The target is a bacterial protein-tyrosine-phosphatase: MNYRVLLVCMGNICRSPTAEGVLRYFITINNLGDKVEVDSAGTHGYHVGEAPDSRTQRAASVRGYNLSQLRARKVARQDLDYFDLILAMDKSNLDNLQRMATPEQQKRLGLFMDYAKNFDDDEVPDPYYGLGHGFDLVLDMVEDASRGLIEEIKQKLGRS

The starting design is a helical minibinder of 90 residues: GRRRDERMRREFARELRRLIRQAEELLEEAERYGLHESEELARHLLKALRKALRYVKRKLASVREARNLIGDMRESLGYLKRLVEEEKRR

Here is the predicted structure of the unmutated complex.
Amino acid sequence: MNYRVLLVCMGNICRSPTAEGVLRYFITINNLGDKVEVDSAGTHGYHVGEAPDSRTQRAASVRGYNLSQLRARKVARQDLDYFDLILAMDKSNLDNLQRMATPEQQKRLGLFMDYAKNFDDDEVPDPYYGLGHGFDLVLDMVEDASRGLIEEIKQKLGRS
Amino acid sequence: GRRRDERMRREFARELRRLIRQAEELLEEAERYGLHESEELARHLLKALRKALRYVKRKLASVREARNLIGDMRESLGYLKRLVEEEKRR
Repeated sequence: MNYRVLLVCMGNICRSPTAEGVLRYFITINNLGDKVEVDSAGTHGYHVGEAPDSRTQRAASVRGYNLSQLRARKVARQDLDYFDLILAMDKSNLDNLQRMATPEQQKRLGLFMDYAKNFDDDEVPDPYYGLGHGFDLVLDMVEDASRGLIEEIKQKLGRS
Repeated sequence: GRRRDERMRREFARELRRLIRQAEELLEEAERYGLHESEELARHLLKALRKALRYVKRKLASVREARNLIGDMRESLGYLKRLVEEEKRR
């Protein structure tokens, strides 16, 4: 039985691919690769087919995360049934997901930063238009939230 | 130099104001027709455009950074325009 996590931002080229890559790293080092699946998607399609933003890729690569094979896609309605947990990077992303979800599907939706331990922020800020700034902050937030999330997944799977 | 950079900065600010007007018009259209997906993208782009204009006016961005951002914003606005047309047909 696989536990499936989808990470969602607006364009799927900065925040959510970073979160996918970082969470995949934590899945790997916790020996959960055969039990946990991670993917990412965007609420809007304006970057579909693109690799992650080159600035995002550089910042991630400095920390050892390779995002180069990821390609942007838009959230599909079937994602709402396929994934056990769907986590939005910000409240706008969450609102978008909630509008397309049935009441039962909405139980699987949440904010990614709810899993953070060292940040009070409930959103990951969008660095895309930040003129080269904010990519390291995204990584710091994503790493923290990913550490918290992997612990929750381990408890759900009985591996605490 | 300083004079070339000042001229380029004024040109970028002018272009950003033009893009802001386009995004504002698209947002108004999206609001009028209740186009939620278009409204979300339009508000997002306007926030980013207005921030970029402040950075350019305050010399907080290099010429290359500003040029690249303007290119990205033009592409995103092109997509928004198509999205408004698509959403109207639904």

The site lies mostly on target loops, which supply Met10, Thr43 to Tyr46, Lys74, Asp126, Tyr128, Tyr129, Leu131 and Gly132. Target helices add Arg55, Ser92, Asn96 and Arg99. The binder faces this surface with its second and third helices.

All structures and binding changes here are computed, and none is confirmed by measurement. Each candidate carries one mutation and is compared with the template, meaning the best design so far.

Problem: What does glutamate in place of Asp5, in the binder's first helix, do?

Solution: It is computed to be neutral, and the template stands. Neither acid keeps in steady touch with the target, so the extra length has nothing to act on.

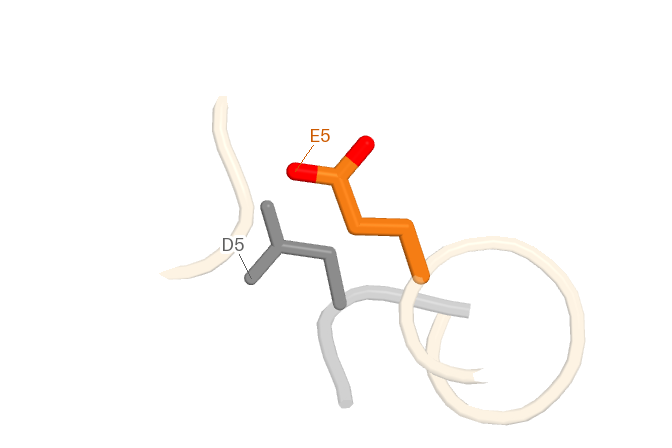
Glutamate in place of Asp5, with the old side chain gray and the new orange; target residues, elsewhere blue, are too distant to draw. In every panel, a dashed line is a polar contact in that particular model; a bond that most other predictions lack is treated as absent in the text.

Problem: How does tyrosine in place of His36, in the binder's second helix, fare?

Solution: Predicted binding hardly moves, so histidine stays. Both rings rest against target Arg99 and hydrogen-bond to it, and tyrosine also bonds to target Asp95. Losses elsewhere may offset that gain: binder Leu69 leaves target Leu131, and binder Tyr79 loses its bond to the backbone of target Gly45.

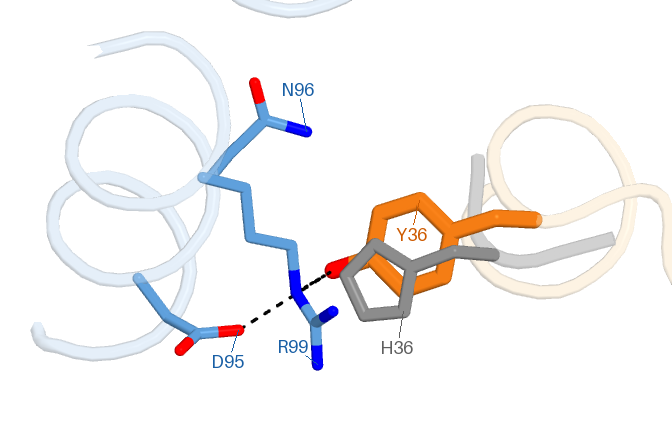
Tyrosine in place of His36, with target Asp95, Asn96 and Arg99.

Problem: What follows from leucine in place of Asp72, in the binder's third helix?

Solution: This mutation is predicted to boost binding greatly and enters the template. Aspartate touches only target Tyr128, whereas leucine spans Tyr128 and Tyr129. A nonpolar side chain probably suits these rings better than a charge that is costly to strip of water. Binder Glu75 and Tyr79 also gain hydrogen bonds to target Tyr46, while binder Leu41 loses touch with it.

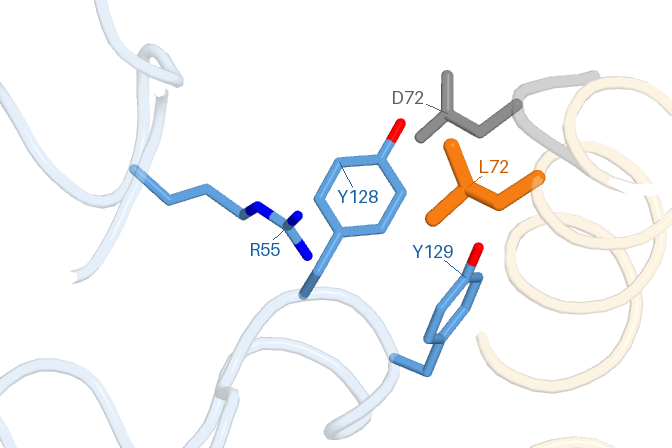
Leucine in place of Asp72, with target Arg55, Tyr128 and Tyr129.

Problem: What is the effect of lysine in place of Glu40, in the binder's second helix?

Solution: The candidate badly underperforms in silico and is dropped. Glutamate lies against target His44 and Asn96 and hydrogen-bonds to Ser92 and Asn96. The lysine variant cannot be placed reliably, so its contacts are unknown. A long, positive side chain may fit poorly here, with target Arg99 nearby.

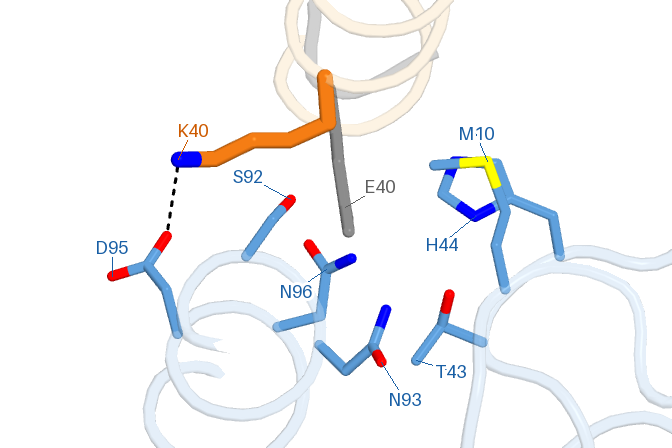
Lysine in place of Glu40, with target residues including His44, Ser92 and Asn96.

Problem: How does isoleucine in place of Glu65, in the binder's third helix, compare?

Solution: It is predicted to diminish binding sharply, so glutamate remains. In the template, Glu65 touches target Leu131. Isoleucine might seem a natural partner for a leucine, but the model gives no trustworthy arrangement for this candidate, and the contacts do not explain the loss.

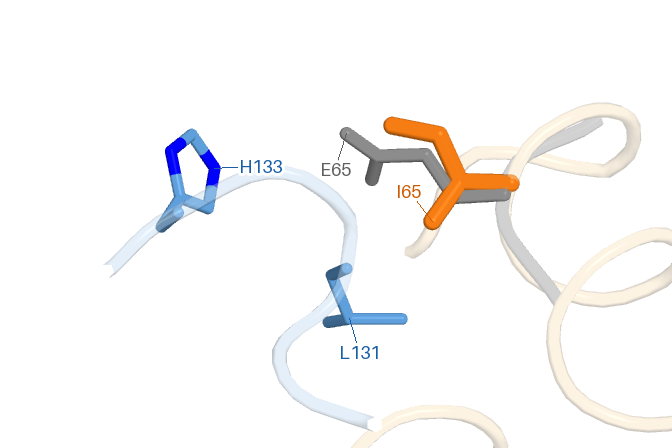
Isoleucine in place of Glu65, laid onto the earlier design's pose, with target Leu131 and His133.

Problem: What happens with glutamate in place of Ser76, in the binder's third helix?

Solution: The mutation is computed to be strongly unfavorable and is discarded. Serine sits against target Tyr129 and hydrogen-bonds to it. The variant's binding geometry is uncertain, but a larger, charged side chain plausibly crowds a space suited to a small hydroxyl.

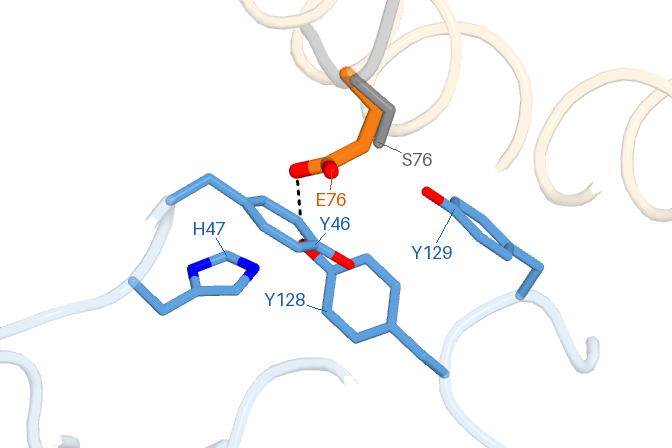
Glutamate in place of Ser76, with target Tyr46, His47, Tyr128 and Tyr129.

Problem: What about serine in place of Glu40, in the binder's second helix?

Solution: This candidate outperforms the template in silico and replaces it. Serine keeps the hydrogen bonds to target Ser92 and Asn96 without glutamate's close packing. Binder Leu41 now reaches target His44, though binder Tyr79 loses its bond to the backbone of target Tyr46. Taken with the lysine result, this suggests that position 40 prefers a short, neutral polar group to a long side chain of either charge.

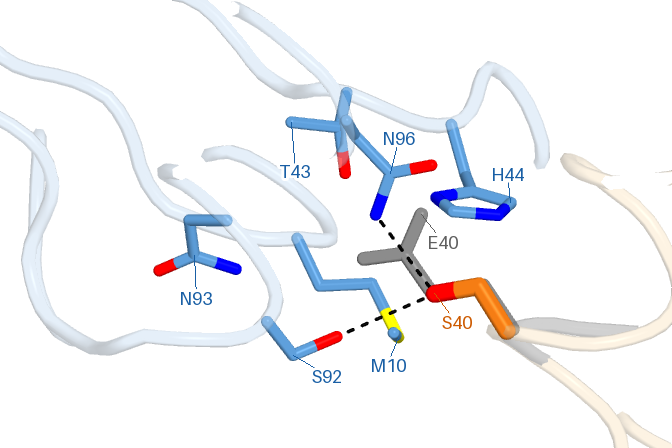
Serine in place of Glu40, with target residues including His44, Ser92 and Asn96.

Problem: What comes of phenylalanine in place of Leu41, in the binder's second helix?

Solution: It is computed to be favorable and is carried forward. Leucine meets only target His44, while phenylalanine also reaches Met10 and Tyr46. The broad ring likely fills the space among these sulfur-bearing and aromatic side chains more completely.

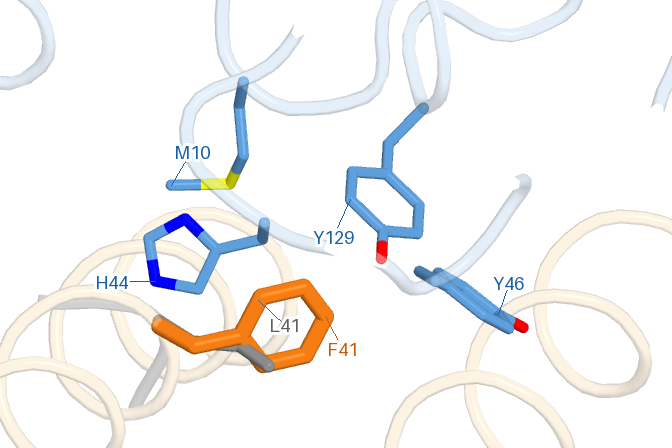
Phenylalanine in place of Leu41, with target Met10, His44, Tyr46 and Tyr129.

Problem: How does valine in place of Ala61, in a binder loop, perform?

Solution: It roughly ties in silico, leaving the template unchanged. Alanine touches target Leu131, but valine holds no lasting contact. Binder Lys51 and Ala52 engage Leu131 instead, and binder Leu45 leaves target Tyr129, so the shifts may cancel.

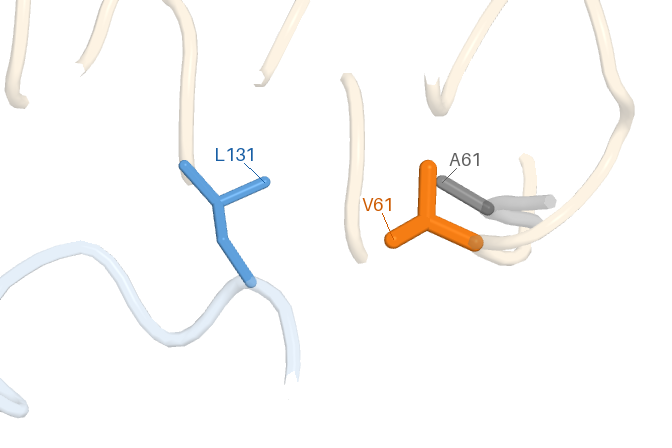
Valine in place of Ala61, with target Leu131.

Problem: What does alanine in place of Leu69, in the binder's third helix, do?

Solution: Alanine is predicted to boost binding and joins the template. Leucine contacts target Tyr129 and Leu131, and alanine retains only Leu131. Binder Leu45 and Ala61 also lose their respective contacts with those residues. These losses do not explain the gain, although a smaller side chain might let the target loop settle with less strain.

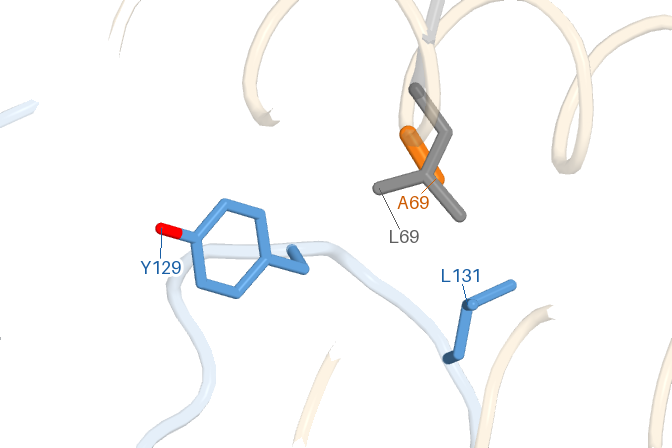
Alanine in place of Leu69, with target Tyr129 and Leu131.

Problem: What results from phenylalanine in place of Glu75, in the binder's third helix?

Solution: Computed binding stays about level, and glutamate is retained. The ring lies against target Tyr46 and His47, and binder Tyr79 gains contact with target His44. However, backbone hydrogen bonds from binder positions 75 and 76 to Tyr46 disappear, perhaps making an even trade.

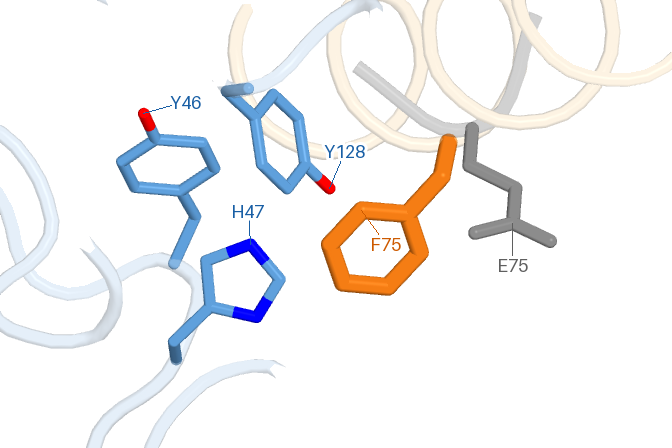
Phenylalanine in place of Glu75, with target Tyr46, His47 and Tyr128.

Problem: How does tryptophan in place of Tyr79, in the binder's third helix, fare?

Solution: The mutation is computed to be neutral and is not adopted. Both rings cover target Gly45 and Tyr46. Tryptophan extends to target His44 but gives up tyrosine's hydrogen bond to the Gly45 backbone, so its size brings no evident advantage.

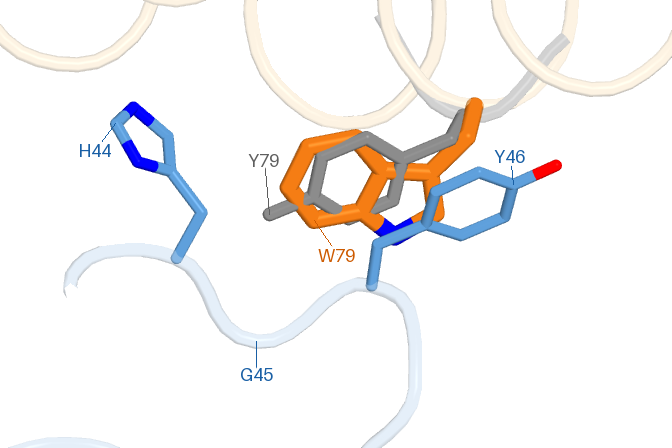
Tryptophan in place of Tyr79, with target His44, Gly45 and Tyr46.

Problem: What happens with phenylalanine in place of Tyr79, at the same binder position?

Solution: Little change in binding is predicted, and tyrosine stays. Without the hydroxyl, the bond to target Gly45 is gone, yet the ring still rests on Gly45 and Tyr46. Across all three residues, the aromatic surface appears to matter more than that bond.

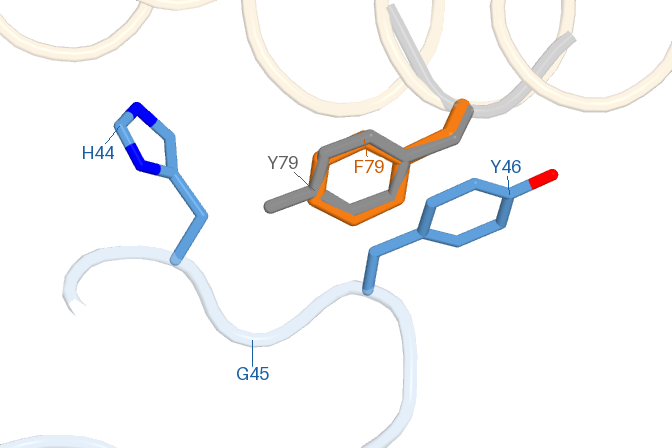
Phenylalanine in place of Tyr79, with target His44, Gly45 and Tyr46.

Problem: What is the effect of proline in place of Glu75, in the binder's third helix?

Solution: The candidate about matches the template in silico and is set aside. Proline often disrupts helices, but the backbone hydrogen bond to target Tyr46 survives in the model. As with phenylalanine here, the acidic side chain seems dispensable.

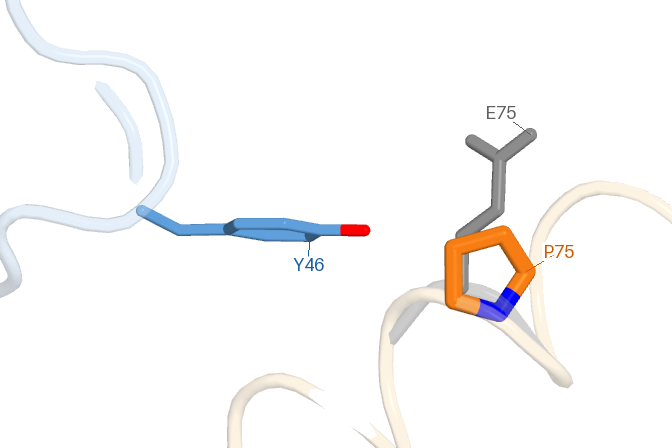
Proline in place of Glu75, with target Tyr46.

Problem: What follows from leucine in place of Tyr55, in the binder's second helix?

Solution: Predicted binding is essentially unaltered, so the template keeps tyrosine. Either side chain leans on target Leu131, suggesting that this contact does not need a ring.

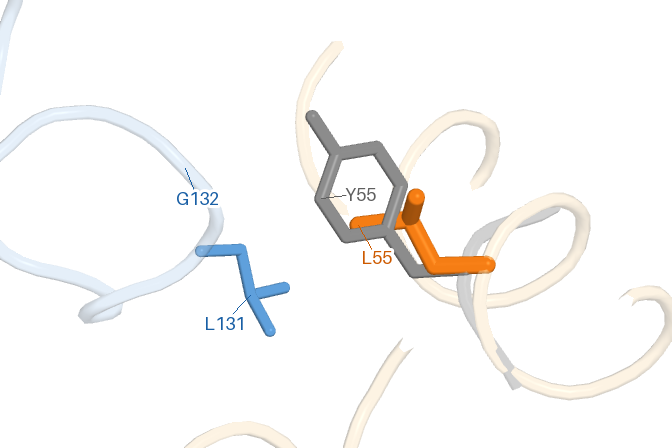
Leucine in place of Tyr55, with target Leu131 and Gly132.

The best design overall carries Ser40, Phe41, Ala69 and Leu72, has a confidently modelled interface, and far outperforms the start in silico: GRRRDERMRREFARELRRLIRQAEELLEEAERYGLHESESFARHLLKALRKALRYVKRKLASVREARNAIGLMRESLGYLKRLVEEEKRR

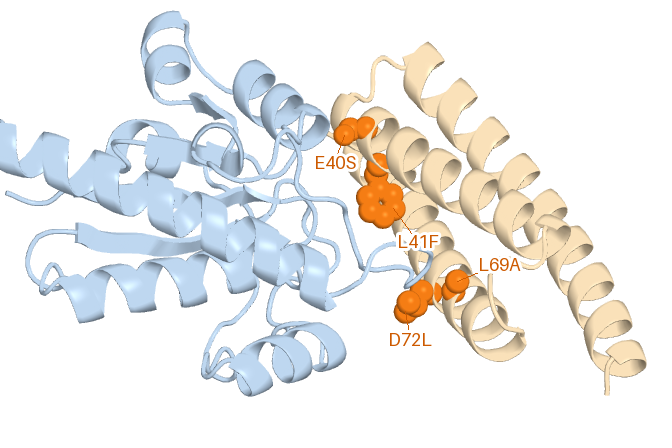
The whole final complex, with the target pale blue, the binder pale orange and the side chains that differ from the start as orange spheres.

For this target, the predictions favor nonpolar side chains against its loop rings: leucine at binder position 72 across target Tyr128 and Tyr129, and phenylalanine at 41 against target Met10, His44 and Tyr46. They favor small residues nearby, with serine at 40 bonding to target Asn96, serine at 76 bonding to target Tyr129, and alanine at 69 beside target Leu131. Binder position 79 accepts each aromatic residue tried, 55 takes tyrosine or leucine, and 75 is tolerant.

Other modelled contacts go untested. Binder His36 meets target Arg99, binder Glu37 forms a salt bridge with target Lys74, and binder His44 engages target Met10 and Asp126. Binder Ala48 and Met73 touch target Tyr129, and binder Lys51 bonds to the backbone of target Leu131.

On the binder, the predictions argue against aspartate at 72, glutamate at 76, isoleucine at 65, leucine at 69, and long charged side chains at 40, especially lysine.